The binder covers a surface of D0469_13030, a UPF0738 protein from Bacillaceae, that centers on the exposed edge of a β-strand. To one side lies a patch of aromatic and aliphatic side chains, and to the other are helices bearing tyrosines, asparagines and a glutamate.

Target sequence: MKQKVTIAKAEWRGSELALVPGNETDLSVLKPKGQLLVDSDGLSFIYITEDDEDYIYISLPEAIWPELNVALRENSSVVAVSGGTQLELIGIHSELEYLIENIKGNGNYGEELVKRVEEIFFAESEF

Starting sequence of the 65-residue minibinder: SEERKEAVVEELRERLEEVQAAGDENALIDAIFEAREIAQENGVSLFVNIKDGEFTFKQKLQPSQ

Predicted starting complex, target first:
Amino acid sequence: MKQKVTIAKAEWRGSELALVPGNETDLSVLKPKGQLLVDSDGLSFIYITEDDEDYIYISLPEAIWPELNVALRENSSVVAVSGGTQLELIGIHSELEYLIENIKGNGNYGEELVKRVEEIFFAESEF
Amino acid sequence: SEERKEAVVEELRERLEEVQAAGDENALIDAIFEAREIAQENGVSLFVNIKDGEFTFKQKLQPSQ
């Protein structure tokens, strides 16, 4: 599996959602690919970036999904930030919308992932 | 229409299996997103998940409209 940058927290910078990696990372060497994958065992989404040599995964674990949902619904920019560098996660809104609709009610992704996606991205109007 | 959808399912499955067997994860990621576009254009759902450090795939015919 590829190198992975795991997001540890999400913070609002005005109308922009800042995602902070758990380890300081030079984001200036990364290019965003606008592609998102599902990691069901990690209860996370994986955003694809690349450096000069390889694809680099940015892991978006469920702990930050409530803030991602707000950013999705409000169409807020989502930016990874670390050590004075940053990277806008272009394309994440359309990719996230696609994935959560694919996951909803879909046992192929496993019971726990489906439950968490439904609870976080689809239950807001009921509570 | 059903015969075409089934042919697309088989073609996508064969392609993804071949690329995965080659062991180039960058090529596999590229093939996944190409396959997702092809599937959407042809009424096929492609479900992709990373499980136990491996990519898993499921192709399914979408209901006719």
């Amino acid at each position: 599996m590829k190198q992975k940058v795991t997001i540890a927290k999400a913070e609002w910078r005005g109308s922009e959602l800042a995602l902070v990696p758990g380890n300081e990372t030079d984001l200036s060497v990364l290019k965003p690919k606008g592609q998102l994958l599902v990691d069901s065992d990690g209860l996370s989404f994986i955003y694809i970036t690349e450096d000069d040599e390889d694809y680099i995964y940015i892991s978006l674990p469920e702990a930050i999904w409530p803030e991602l949902n707000v950013a999705l619904r409000e169409n807020s920019s989502v930016v990874a930030v670390s050590g004075g560098t940053q990277l806008e996660l272009i394309g994440i809104h359309s990719e996230l919308e696609y994935l959560i609709e694919n996951i909803k009610g879909n046992g192929n992704y496993g019971e726990e992932l489906v439950k968490r996606v439904e609870e976080i991205f689809f239950a807001e109007s009921e509570f | 229409s059903e015969e075409r959808k089934e042919a697309v399912v088989e073609e996508l499955r064969e392609r993804l299996e071949e690329v995965q067997a080659a062991g180039d994860e960058n090529a596999l990621i590229d093939a996944i997103f190409e396959a997702r576009e092809i599937a959407q254009e042809n009424g096929v759902s492609l479900f992709v998940n990373i499980k136990d450090g491996e990519f898993t795939f499921k192709q399914k015919l979408q209901p006719s409209q």

The binder's first strand pairs with the target's edge at Val38 and Ser40, while its second helix lies across target Leu37, Tyr55 and Tyr57. All structures and binding effects here are computed, and only experiments could confirm them. Each variant is built on the working design, the best so far, and its mutations carry forward only if it improves on that design.

I50V shortens a strand residue that pairs with the backbone of target Val38 and Ser40 and rests against Asp39. The variant is predicted to bind more weakly. Valine keeps the same partners, so the contacts do not explain the loss.

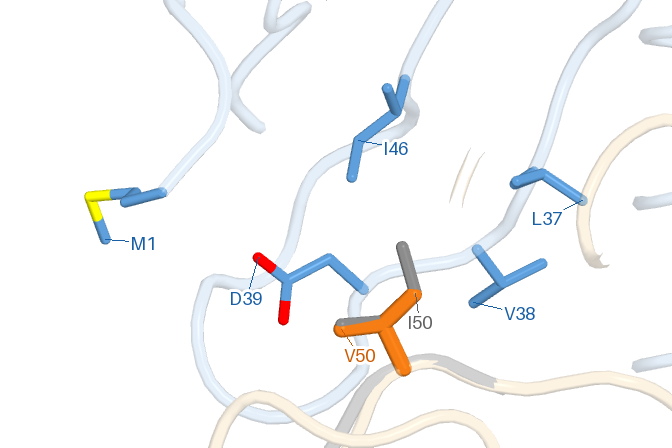
Binder mutation I50V, with the old side chain gray, the new one orange, and target residues including Val38 and Asp39 blue. Throughout, dashed lines are the polar contacts of just the one model drawn; the discussion ignores those that don't recur across predictions.

F47L replaces a ring on the same strand that lies against target Asn102 and Tyr109. The predicted effect is negative. Leucine reaches the same residues, but may cover them less well than a flat ring. Elsewhere, binder Lys51 loses its salt bridge to target Asp41.

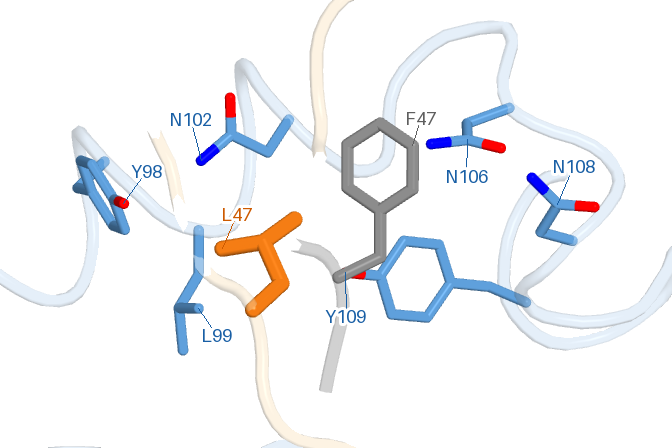
F47L beside target Asn102, Asn108 and Tyr109.

N49R comes with K60E. Binder Asn49 hydrogen-bonds to target Ser40 and touches Tyr109, while Lys60, on the binder's second strand, has no steady partner. The pair is expected to enhance affinity and joins the working design. Arg49 still bonds to target Ser40, and now lies along Val38 and bonds to the backbone of Asn108 and Tyr109. Binder Phe47 gains target Asn108, and the binder's Gly53 backbone bonds to target Asp41. Since Glu60 only grazes Asn108, arginine's reach is the likelier cause, though neither mutation is tested alone.

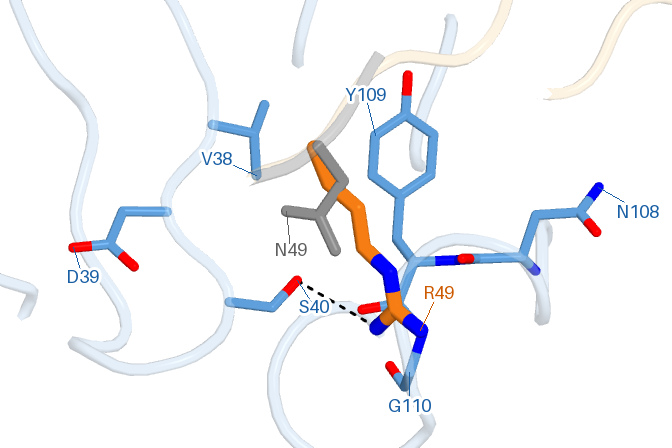
N49R among target Val38, Ser40, Asn108 and Tyr109.

D30S alters a helix residue that bonds to and leans on target Tyr55, while R49N removes the arginine spanning target Val38 and Tyr109. This variant is predicted to bind much more weakly. Ser30 keeps the hydrogen bond without the packing, Asn49 misses the backbone of target Asn108 and Tyr109, and binder Phe33 shifts off target Leu37. Both mutations may contribute.

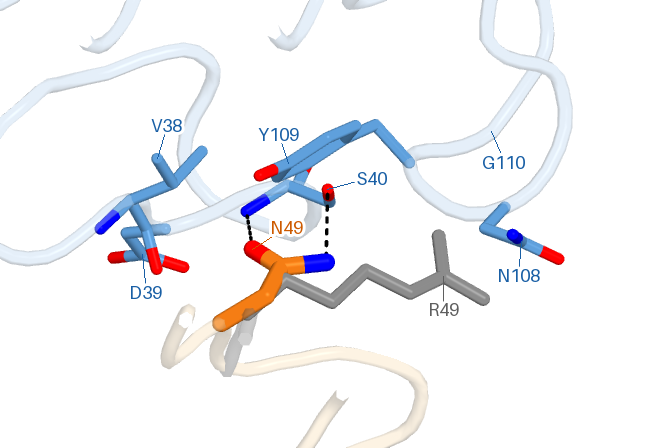
R49N with target Ser40, Asn108 and Tyr109.

V9I changes a first-helix residue with no steady target contact, and L46P a first-strand residue whose backbone bonds to target Asn102. Together they are computed to be strongly unfavorable. That bond survives, but binder Arg49 stops packing against target Val38 and Ser40. Proline may distort the strand, although a cost from Ile9 cannot be excluded.

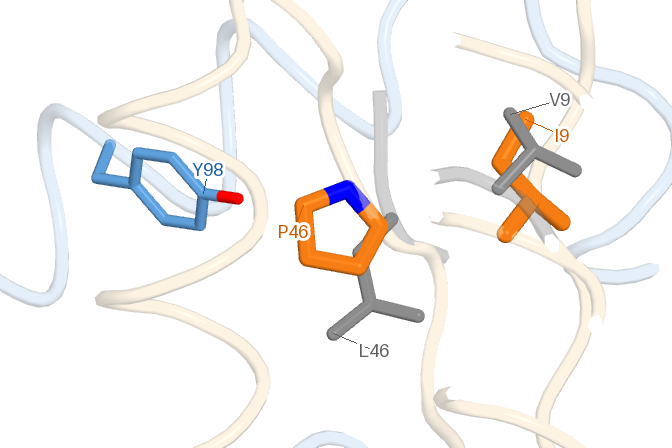
L46P and V9I, with target Tyr98.

N26D is paired with R49N. Binder Asn26 bonds to target Lys2 and Asp54 and touches Tyr55, while the arginine holds the backbone of target Asn108 and Tyr109. The combination is expected to reduce affinity. Asp26 forms a salt bridge with Lys2 but sits near the like-charged Asp54, and position 49 again loses its reach. Those costs plausibly outweigh the new bridge.

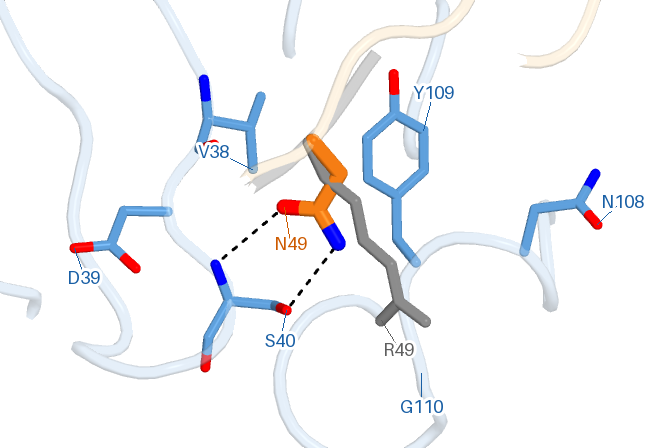
R49N near target Val38, Ser40 and Tyr109.

R36L removes a helix arginine that pairs with target Glu95 and lies on Tyr98, and R49K replaces the one bonded to target Ser40, Asn108 and Tyr109. The predicted effect is strongly negative. Leu36 merely brushes target Gln35, while Lys49 keeps Val38 and Asn108 but loses Ser40 and Tyr109. The missing salt bridge probably matters, and lysine seems unable to reproduce arginine's branched hydrogen bonding.

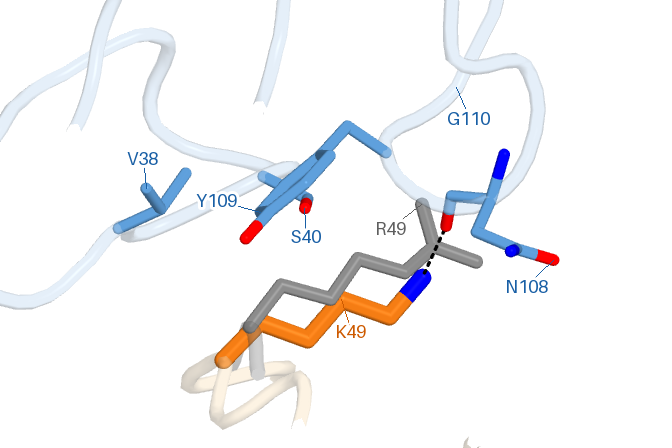
R49K with target Val38, Ser40, Asn108 and Tyr109.

I29K and L46A change the isoleucine resting on target Tyr55 and Tyr57 and the leucine whose backbone bonds to target Asn102. They are expected to hurt greatly. The complex cannot be modelled reliably, so new contacts are unknown. Placing a charge in the aromatic patch is a plausible cause, but the alanine's share is unresolved.

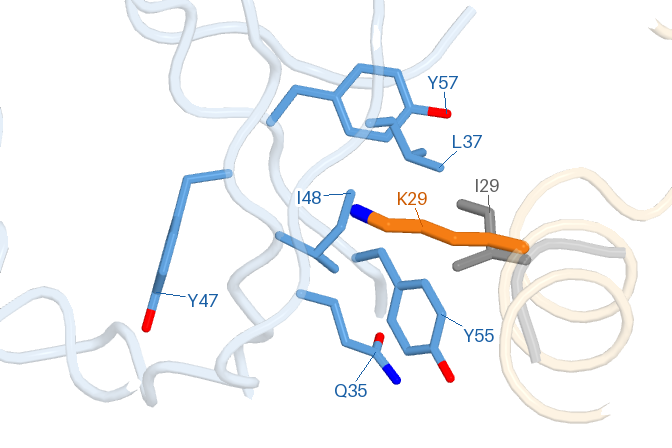
I29K laid onto the earlier design's pose, near target Leu37, Tyr55 and Tyr57.

I29Q changes the same tyrosine-facing residue, alongside K51W at a lysine that now only skims target Ser40 and Asp41. This variant is predicted to bind far more weakly, and again no trustworthy arrangement emerges. The shared loss of Ile29 suggests that the tyrosines need a nonpolar partner, though the bulky tryptophan could also be responsible.

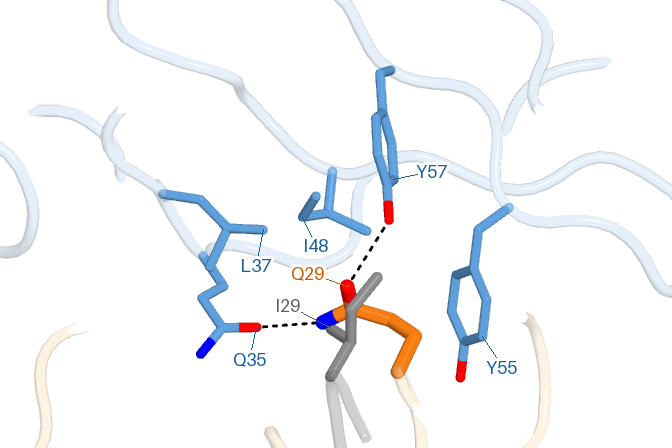
I29Q near target Ile48, Tyr55 and Tyr57.

E25F puts a ring in place of a helix glutamate that touches target Lys2 and bonds to Tyr57. The mutation is computed to be unfavorable. Phe25 hardly meets Tyr57, and binder Asn26 loses its bond to Lys2. This spot appears to reward hydrogen bonding more than added hydrophobic surface.

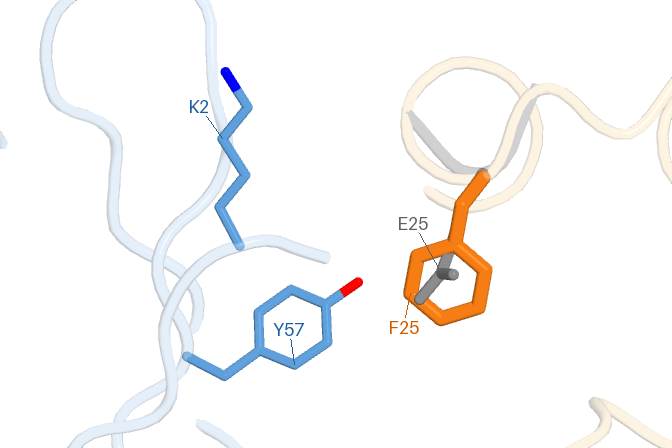
E25F beside target Lys2 and Tyr57.

F33L changes the helix residue lying over target Gln35 and Leu37. It is expected to reduce affinity sharply. Leucine keeps Gln35 but loses Leu37, and the effects spread: binder Arg36 leaves target Tyr98, and binder Arg49 loses its bond to target Ser40. The ring probably helps seat the whole binder.

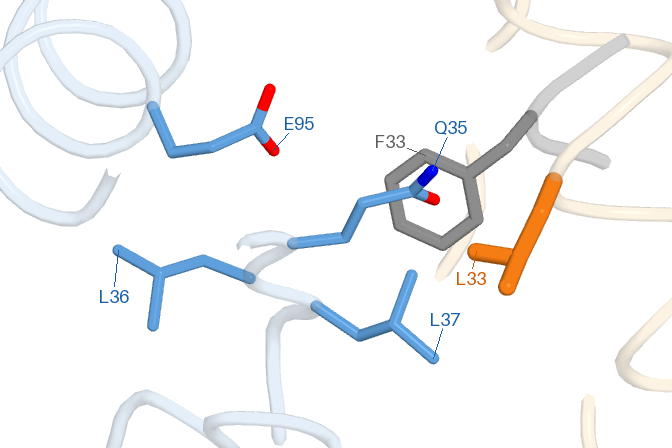
F33L with target Gln35, Leu37 and Glu95.

R36I alone replaces the binder's partner for target Glu95 and Tyr98. The variant is predicted to bind more weakly. Isoleucine settles against target Gln35 instead, and although binder Gln59 picks up target Asn106 and Asn108, this apparently cannot repay the lost salt bridge and tyrosine contact.

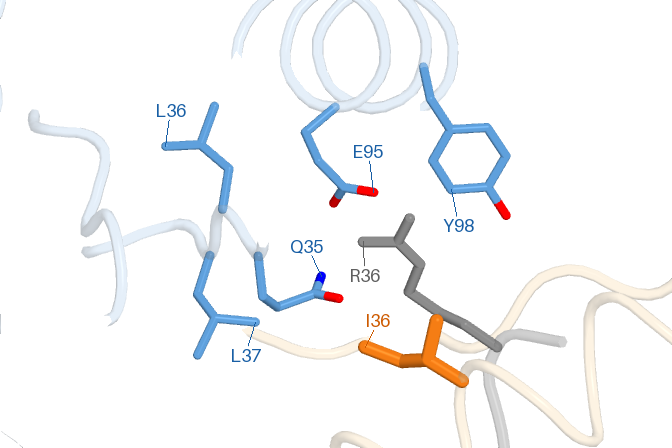
R36I among target Gln35, Glu95 and Tyr98.

L46Y and I50E alter strand residues whose backbones bond to the target, the former at Asn102 and the latter at Val38 and Ser40, beside Asp39. The predicted effect is large and negative. Those bonds persist, but Glu50 brings its charge next to Asp39, and binder Arg49 loses its Val38 contact and Ser40 bond. Repulsion is a likely contributor, with the tyrosine's role uncertain.

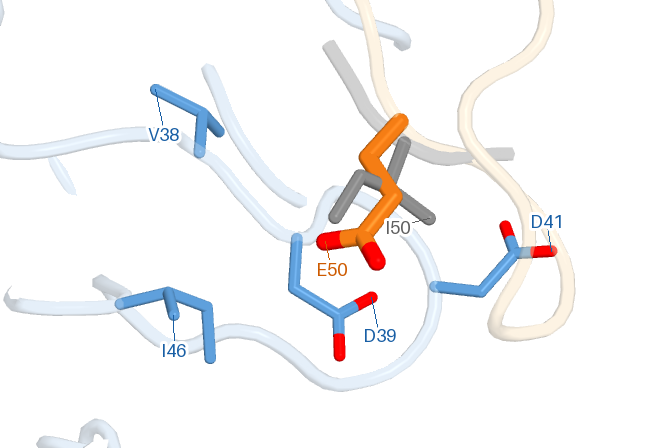
I50E beside target Val38, Asp39 and Asp41.

L46Q changes only the leucine whose backbone bonds to target Asn102. The variant is predicted to bind more tightly and becomes the working design. The Gln46 backbone now also bonds to target Tyr98, while binder Lys58 eases away from target Asn108. Because the new bond uses the main chain, glutamine may act indirectly, by letting the strand sit differently.

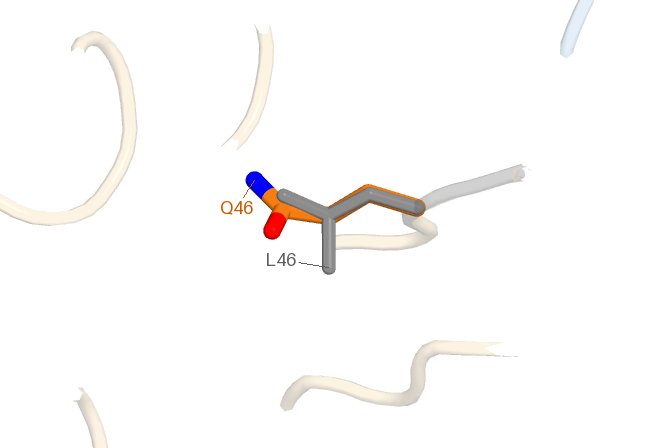
L46Q, with no target residue close enough to be drawn.

E25D and Q46N each remove a methylene, from the glutamate meeting target Lys2 and Tyr57 and from the glutamine whose backbone bonds to target Tyr98 and Asn102. The pair is computed to be highly unfavorable. Asp25 loses Tyr57 and scarcely reaches Lys2. Asn46 gains target Leu99 and Tyr109, but binder Phe47 loses target Asn106, Asn108 and Tyr109. Aspartate may be too short, and asparagine may gain its contacts at its neighbor's expense.

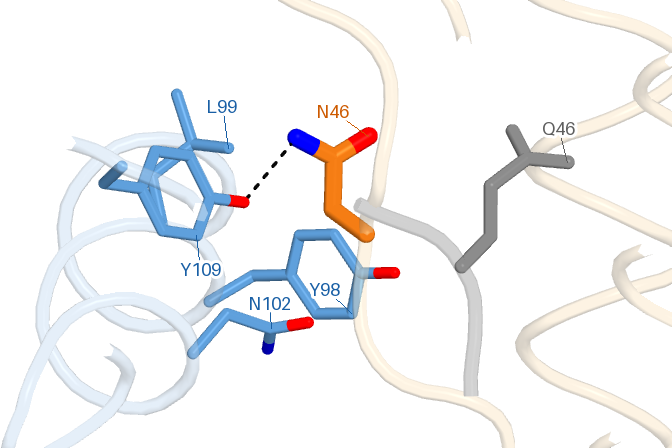
Q46N among target Tyr98, Leu99, Asn102 and Tyr109.

K51E and K58L replace lysines in glancing contact with the target, the former at Ser40 and Asp41 and the latter at Asn108. They are expected to hurt considerably. Leu58 does rest against Asn108, but Glu51 approaches the negative Asp41, and binder Gln46, Phe47 and Arg49 all lose contacts. Repulsion may loosen the strand, though the mutations' effects cannot be separated.

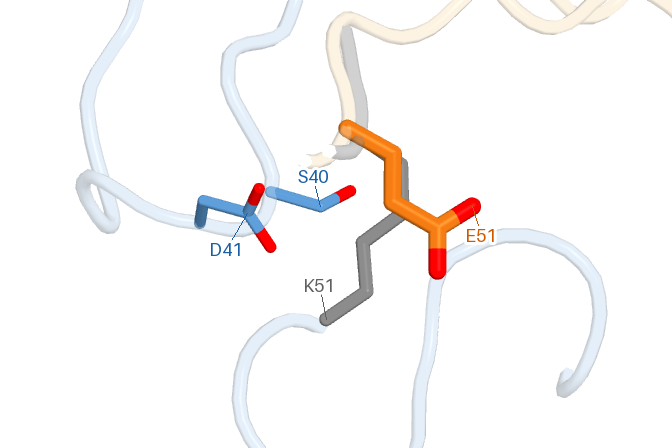
K51E beside target Ser40 and Asp41.

The best design overall carries L46Q, N49R and K60E. It has a confidently modelled interface and is predicted to bind much more tightly than the start.

Final sequence: SEERKEAVVEELRERLEEVQAAGDENALIDAIFEAREIAQENGVSQFVRIKDGEFTFKQELQPSQ

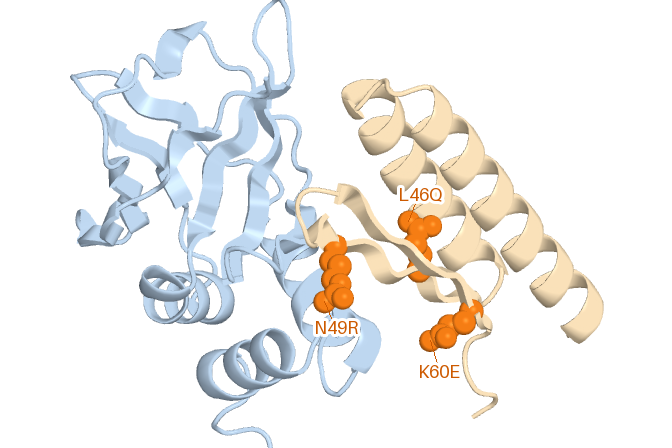
The final complex, with the target pale blue, the binder pale orange and side chains that differ from the start as orange spheres.

For this target, the predictions favor a binder strand paired with the edge at Val38 and Ser40. On that strand they prefer isoleucine to valine at 50, phenylalanine to leucine at 47, and glutamine to leucine at 46. Arginine at 49, introduced together with Glu60, appears to tie the target's edge to its backbone at Asn108 and Tyr109.

On the binder's helix, they favor Phe33 over target Leu37, Arg36 against target Glu95, and Glu25 reaching target Tyr57. Paired mutations suggest, less firmly, keeping the binder's nonpolar Ile29 and hydrogen-bonding Asn26 and Asp30 around target Tyr55. With the same caution, they argue against proline in the pairing strand and against new acidic side chains facing target Asp39, Asp41 or Asp54.